Antibody substitutions against a bacterial DUF2442 domain-containing protein

Target sequence: MLHLIKQINRVEPFKLNVLFNTGETKTVDLNQKLIDWSRSENSKFKDLLNPDYFMTVKLNTDLETVYWDNGIDFCPDSLYDWGK

Starting Fv (heavy chain HC and light chain LC, each numbered sequentially): VH: EVQLLESGGGLVQPGGSLRLSCAASGFTFSEYAMMWVRQAPGKGLEWVSSIDAEGHVRFYADTVKGRFTISRDNSKNTLYLQMNSLRAEDTAVYYCARVLSKDSPAIAYWGQGTLVTVSS VL: QSALTQPASVSGSPGQSITISCTGTSSDVKISNSVSWYQQHPGKAPKLMIYDVSKRPSGVSNRFSGSKSGNTASLTISGLQAEDEADYYCSSSADISDYVFGTGTKVTVL

Modelled complex:
Amino acid sequence: MLHLIKQINRVEPFKLNVLFNTGETKTVDLNQKLIDWSRSENSKFKDLLNPDYFMTVKLNTDLETVYWDNGIDFCPDSLYDWGK
Amino acid sequence: EVQLLESGGGLVQPGGSLRLSCAASGFTFSEYAMMWVRQAPGKGLEWVSSIDAEGHVRFYADTVKGRFTISRDNSKNTLYLQMNSLRAEDTAVYYCARVLSKDSPAIAYWGQGTLVTVSS
Amino acid sequence: QSALTQPASVSGSPGQSITISCTGTSSDVKISNSVSWYQQHPGKAPKLMIYDVSKRPSGVSNRFSGSKSGNTASLTISGLQAEDEADYYCSSSADISDYVFGTGTKVTVL
Repeated sequence: MLHLIKQINRVEPFKLNVLFNTGETKTVDLNQKLIDWSRSENSKFKDLLNPDYFMTVKLNTDLETVYWDNGIDFCPDSLYDWGK
Repeated sequence: EVQLLESGGGLVQPGGSLRLSCAASGFTFSEYAMMWVRQAPGKGLEWVSSIDAEGHVRFYADTVKGRFTISRDNSKNTLYLQMNSLRAEDTAVYYCARVLSKDSPAIAYWGQGTLVTVSS
Repeated sequence: QSALTQPASVSGSPGQSITISCTGTSSDVKISNSVSWYQQHPGKAPKLMIYDVSKRPSGVSNRFSGSKSGNTASLTISGLQAEDEADYYCSSSADISDYVFGTGTKVTVL
């Protein structure tokens, strides 16, 4: 089933609590994934490891995805599978 | 041999939507990052969007953020580009492309391209 | 959009060597260690000629060589041939998260 993000309920460093189109609410912990993906000093994932920057996450209401201004977007199906 | 075959281009009015597909063969699709690169008629190359091998993380050029969505179906060996709120400046040949290797971002394999024309 | 600066055109006679420059224009548009060069003939898709500044993919002639110094990358074509007449683009990328292409250079063989 295709998943879409309807709402961001809470943001904590480095967690997202989001409402899916299924009606489910899940908390996704991205901390270890961001560490694993940060390979160089110039990695955009390192920006997300800054707590203040992580807190700036936005919802795209047309595409129903989450994103940061530096261009990073996580697939909603992935967030769903990772969420608890 | 690596093959990438784009489809879904055509004529669309401004504000319209279009979905491009890229059928991949000749390699293990799920092991490589993929991207879309476009070229307006008579102009240079412009990167549009990239997606990692597993389809978890997506990246977009500023010119398309919020309007385009890249996706992949690794079970069907297919890359997609959903284009919404199309503008005249989106008119271009759109190339599906693959990285050289798992460790290199160089764009080694290119499809033949599909033409998207946004015109009233 | 940001682009790497290339000369609009470069020409040479058969057998000569030519060099195409590719320069970053600001702190936001920089040459990285992952500089690539693409050849594009009219009506065709681009072809990767050089990656990682100076490496050649399999099947690319050793007449093509790349280098970098400071914020400028260079593509050199030695022993210029008629088939080398094409558009050439540089690009800079550290990973798949952002690609910057050059403005393009038309190579003419006289």

All structures and binding effects here are computed predictions, not measurements.

Round 1. Problem: What does HC G55S/R58P/F59L do to the starting template? In CDR-H2, HC G55 grazes target C75 and S78, and HC F59 rests on target F45 and I72. HC R58 lies against target C75 and holds D73 by a salt bridge and backbone hydrogen bonding. Solution: Predicted binding is weaker, with no reliable pose. Proline lacks both a positive charge and a backbone NH, a plausible cause, though the substitutions cannot be separated.

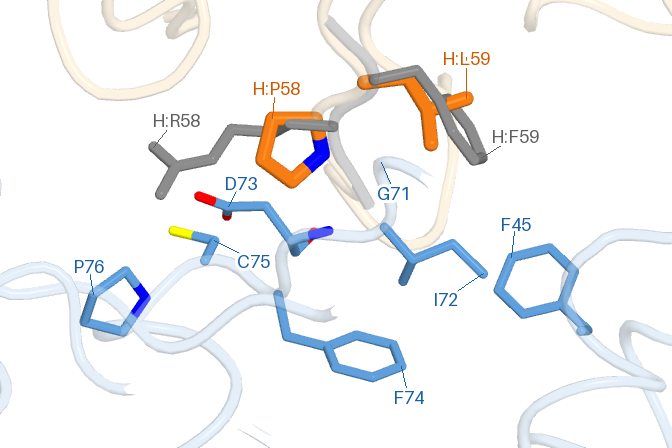
HC R58P/F59L laid onto the earlier pose near target F45, I72 and D73, with old side chains gray, new ones orange and target residues blue. Dashes in these pictures mark polar contacts in a single prediction; some don't hold up in repeat predictions, and the text doesn't count them.

Round 2. Problem: How does HC G55A with LC N33K/D98A fare? HC G55 skims the target, LC N33 in CDR-L1 has no steady contact, and LC D98 in CDR-L3 leans on target K44. Solution: This is a poorer predicted binder and cannot be placed with confidence. The HC loop may need glycine's flexibility, but the LC changes could also contribute.

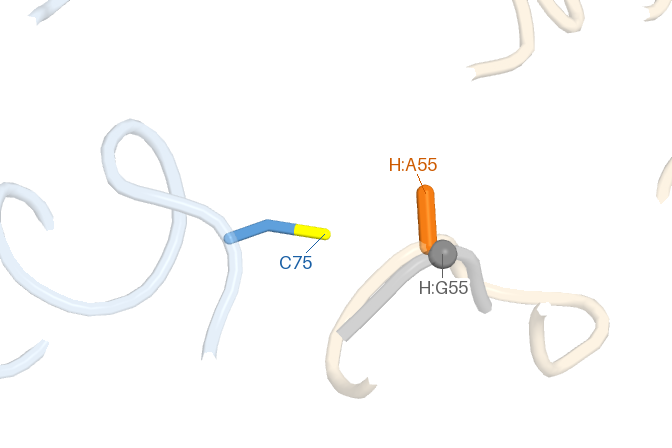
HC G55A beside target C75.

Round 3. Problem: HC V57 nestles against target W37, F45 and F74. What follows from HC V57G with LC D98R, next to target K44? Solution: Predicted binding weakens, and the pose is uncertain. Glycine probably leaves the aromatic patch uncovered, while arginine may repel the lysine.

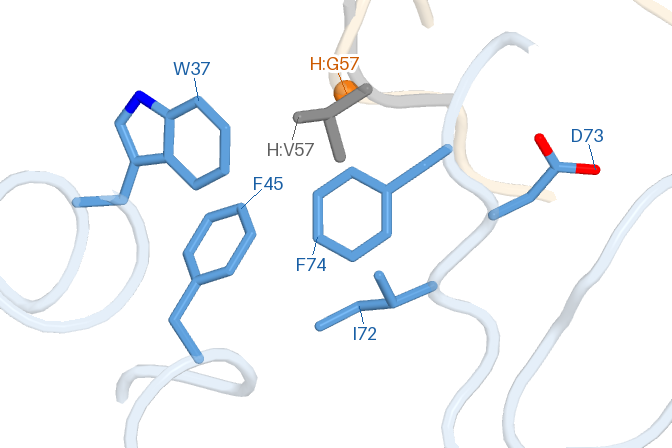
HC V57G laid onto the earlier pose near target W37, F45 and F74.

Round 4. Problem: What does HC V57I alone do at that aromatic patch? Solution: Predicted binding is about the same, so the template stays. Isoleucine touches the same target residues, W37, F45 and F74, suggesting room for a slightly larger β-branched side chain but no reward for it.

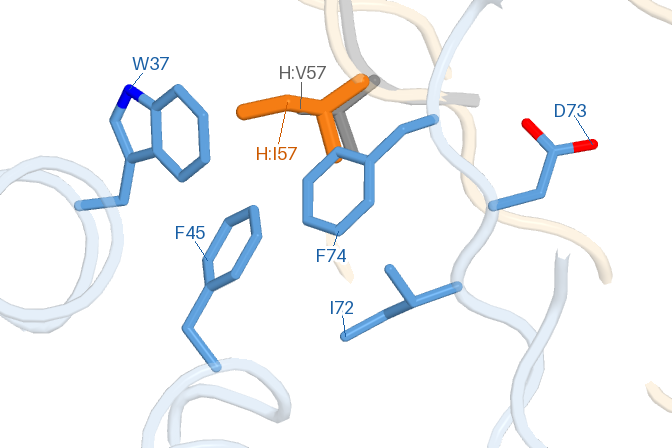
HC V57I against target W37, F45 and F74.

Round 5. Problem: HC V57L/R58S/F59Y alters the contacts with the target's aromatic patch, D73 and I72. What is the result? Solution: The variant is a poorer predicted binder, without a dependable pose. Serine cannot form the salt bridge, although leucine's shape or tyrosine's hydroxyl may matter too.

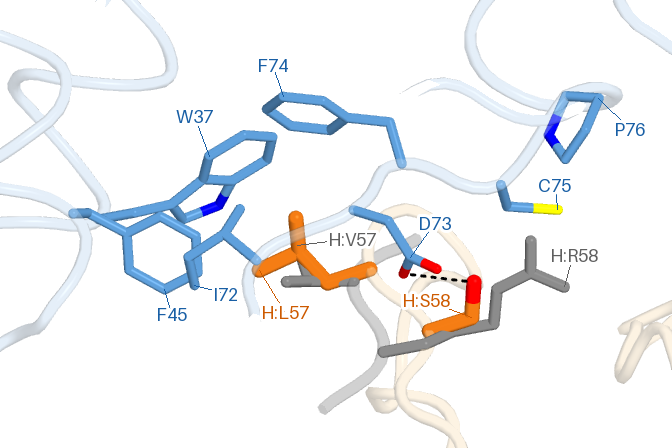
HC V57L/R58S near target W37, F45, D73 and F74.

Round 6. Problem: What about HC G55Q/R58Y/F59R, where the old residues meet target C75, D73 and F45, among others? Solution: Predicted binding is weaker, and no clear pose emerges. The arginine now falls at a position that faced hydrophobic target residues, where it probably cannot replace the lost charge pair.

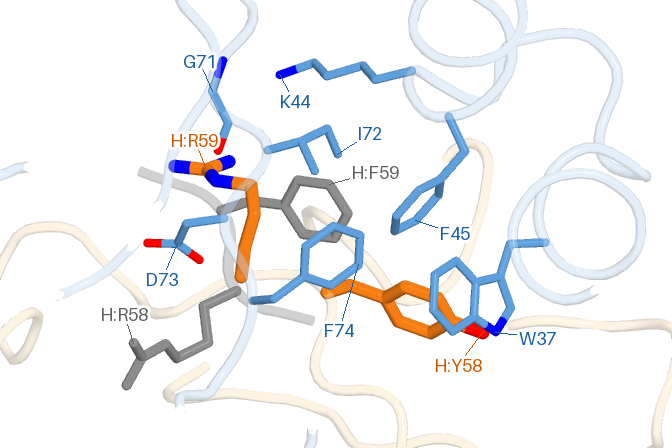
HC R58Y/F59R near target F45, I72 and D73.

Round 7. Problem: How does HC V57M/R58L affect a segment spanning the target's aromatic patch and D73? Solution: It makes a poorer predicted binder whose placement is unresolved. Leucine offers nothing to the aspartate's charge, and flexible methionine may fit less well than valine.

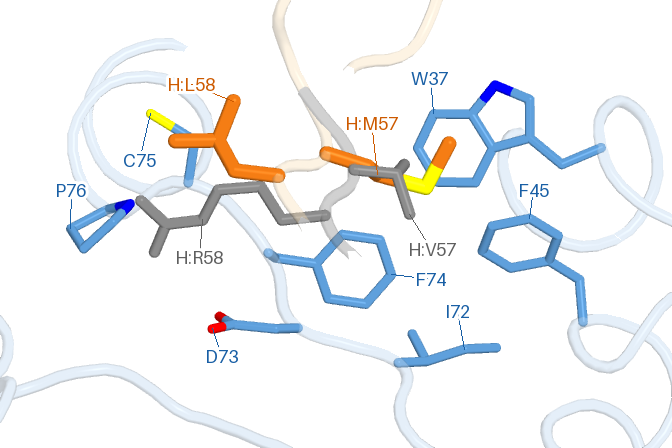
HC V57M/R58L near target W37, F45, D73 and F74.

Round 8. Problem: LC S97 hydrogen-bonds to target K44, and both it and LC D98 touch that residue. What does LC S97F/D98I do? Solution: Predicted binding is essentially unchanged, and the template stands. LC F97 has no steady contact, LC I98 touches target K44, and LC D95 gains a hydrogen bond to the K44 backbone, perhaps compensating. An acid at LC 98 appears dispensable.

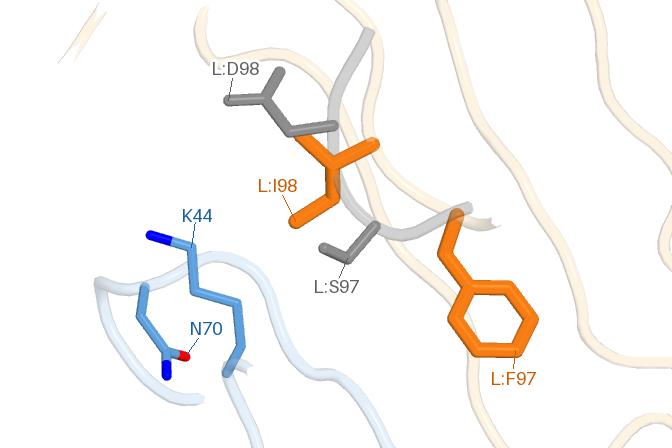
LC S97F/D98I near target K44 and N70.

Round 9. Problem: Neither LC N33 nor LC I96, in CDR-L3, steadily touches the target. What comes of LC N33K/I96V? Solution: Predicted binding is stronger, and this becomes the template. Neither new residue makes steady contact, so the contacts do not explain the gain.

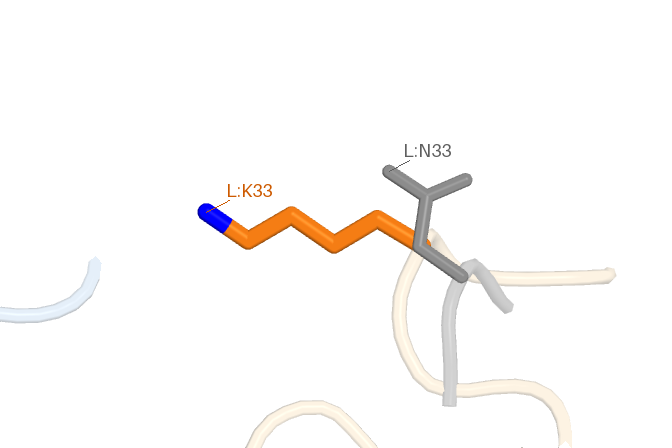
LC N33K, with no target residue close enough to be drawn.

Round 10. Problem: HC H56 pairs its backbone with target C75, hydrogen-bonds to S78 and lies against S78 and W82. What happens with HC H56N/R58N, which also replaces the partner of target D73? Solution: Predicted binding is far weaker, with no trustworthy pose. Asparagine can hydrogen-bond but supplies neither ring nor charge, and both losses may count.

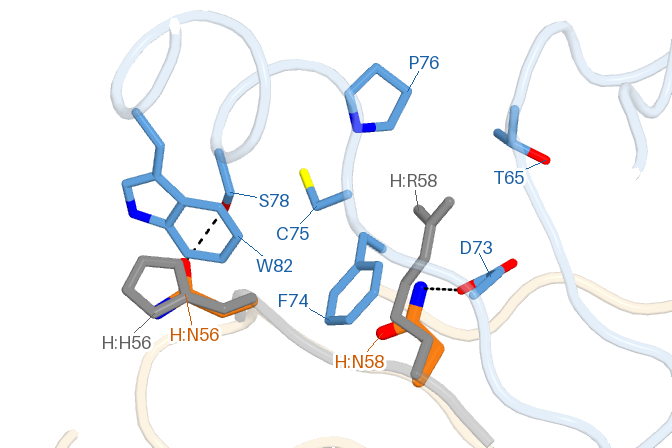
HC H56N/R58N near target D73, C75, S78 and W82.

Round 11. Problem: And HC H56V alone, facing target S78 and W82? Solution: This is a much poorer predicted binder, and its pose is in doubt. Valine's side chain cannot hydrogen-bond to the serine or lie flat on the tryptophan. Histidine probably suits the site by combining polarity with a ring.

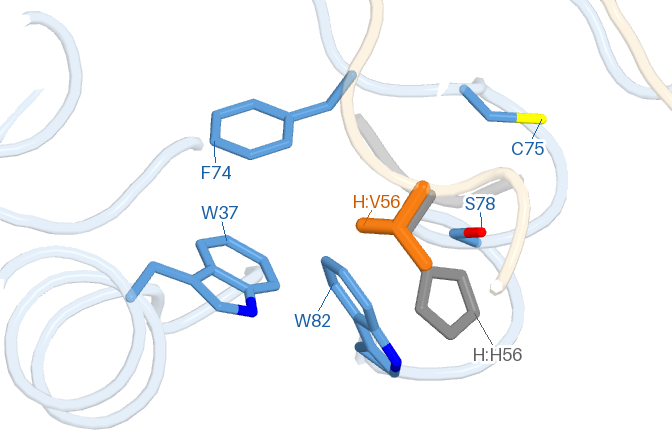
HC H56V near target C75, S78 and W82.

Round 12. Problem: HC F59 covers target F45 and I72. What does HC F59V change? Solution: The variant is a better predicted binder and becomes the template. Valine keeps only the contact with target I72, while LC S97 now reaches target F45 and hydrogen-bonds to the K44 backbone. The smaller side chain may let CDR-L3 settle closer. Leucine, tyrosine and arginine here each came with other substitutions, which obscures their own effects.

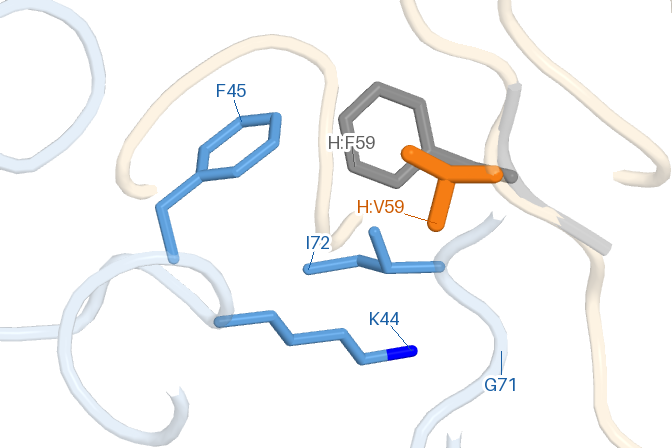
HC F59V near target F45 and I72.

Round 13. Problem: HC S104 in CDR-H3 has no steady contact, whereas LC S97 meets target F45 and the K44 backbone. How does HC S104D with LC S97T compare? Solution: Predicted binding holds level, and neither substitution is kept. HC D104 stays out of steady contact. LC T97 preserves serine's interactions, presumably helped by the shared hydroxyl, and also nestles against target K44.

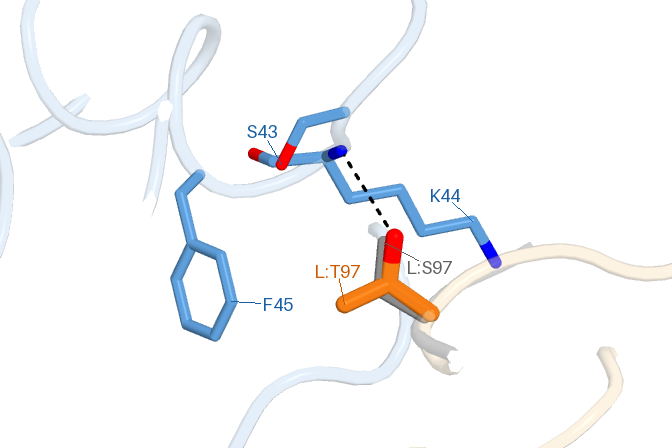
LC S97T near target S43, K44 and F45.

Round 14. Problem: What is the effect of HC A108S, at a CDR-H3 position without steady contact, plus LC D98T, beside target K44? Solution: Predicted binding is comparable, leaving the template in place. HC S108 makes no steady contact, and LC T98 touches target S43 and K44. HC D103 gains a salt bridge to target R39 and LC K30 a hydrogen bond to target N42, so added contacts need not bring a predicted gain.

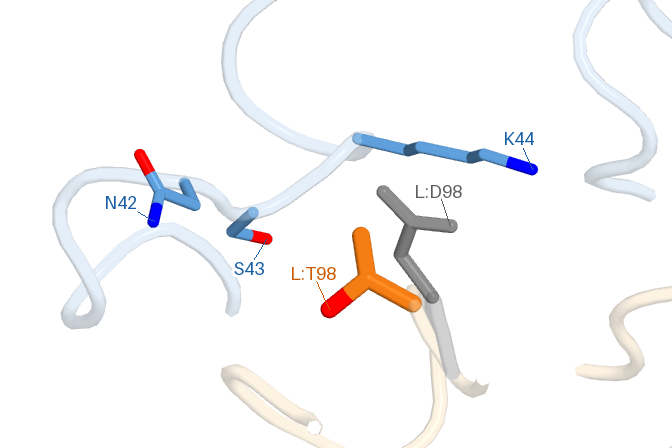
LC D98T near target N42, S43 and K44.

Round 15. Problem: HC G55 borders target C75 and S78, and LC S97 adjoins target K44 and F45. What does HC G55E with LC S97N do? Solution: Predicted binding is much weaker, and the pose cannot be trusted. Every variant replacing this glycine has lost ground, hinting at tight space or a special backbone shape, but asparagine may share the blame.

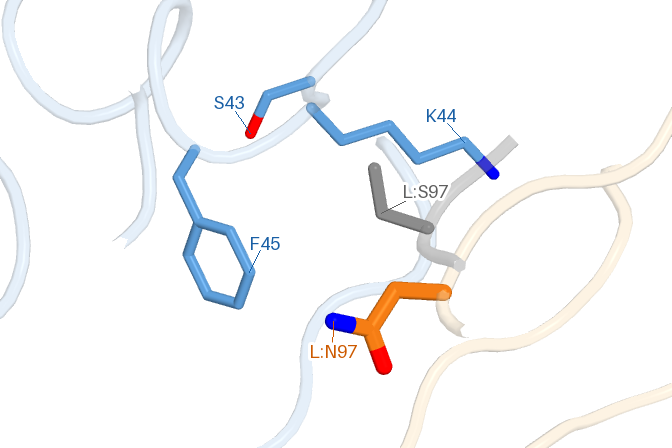
LC S97N near target S43, K44 and F45.

Round 16. Problem: HC A106 in CDR-H3 has no steady contact, LC S97 meets target K44 and F45, and LC D98 touches K44. What does HC A106E with LC S97T/D98T yield? Solution: It gives a better predicted binder and the new template. LC T97 keeps the hydrogen bond and fits against target K44 and F45, LC T98 shifts to target S43, and framework HC Y60 regains contact with target D73. HC E106 makes no steady contact. Each threonine appeared earlier in a neutral pair, so they may cooperate, or the glutamate may act indirectly.

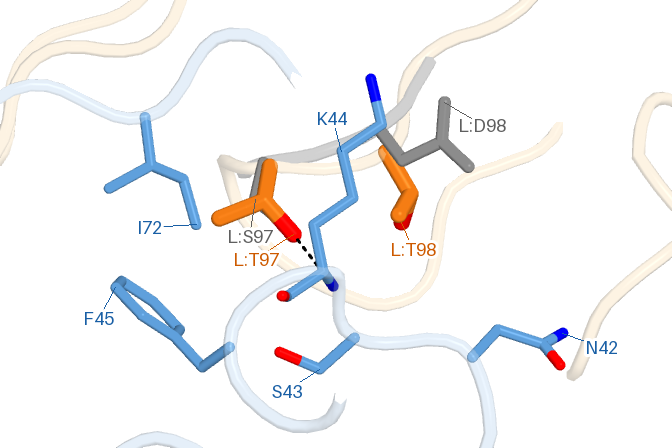
LC S97T/D98T near target S43, K44 and F45.

The best design overall carries HC F59V/A106E and LC N33K/I96V/S97T/D98T. Its predicted binding is far stronger than the starting design's, and its interface is modelled with confidence.

Final sequence: VH: EVQLLESGGGLVQPGGSLRLSCAASGFTFSEYAMMWVRQAPGKGLEWVSSIDAEGHVRVYADTVKGRFTISRDNSKNTLYLQMNSLRAEDTAVYYCARVLSKDSPEIAYWGQGTLVTVSS VL: QSALTQPASVSGSPGQSITISCTGTSSDVKISKSVSWYQQHPGKAPKLMIYDVSKRPSGVSNRFSGSKSGNTASLTISGLQAEDEADYYCSSSADVTTYVFGTGTKVTVL

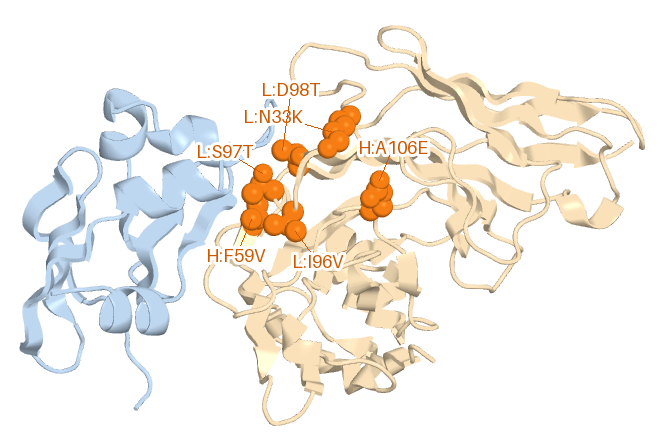
The final complex, with the target pale blue, the binder pale orange and side chains that differ from the start as orange spheres.

The predictions favor a CDR-H2 whose backbone pairs along the target's G71 to C75 stretch, extended by framework HC Y60, with HC K65 reaching the backbone of target D69. They favor histidine at HC 56 for target S78 and W82, valine or isoleucine at HC 57 for the aromatic patch, arginine at HC 58 for target D73, and valine over phenylalanine at HC 59 for target I72. The light chain covers target N42 to F45 using LC K30, A94, D95 and the compact, polar threonines at LC 97 and 98, though this side tolerates more variation.

Above all, the predictions argue against replacing HC H56. They also discourage replacing HC G55 or R58, or putting glycine, leucine or methionine at HC 57, although those substitutions were only seen in combination with others.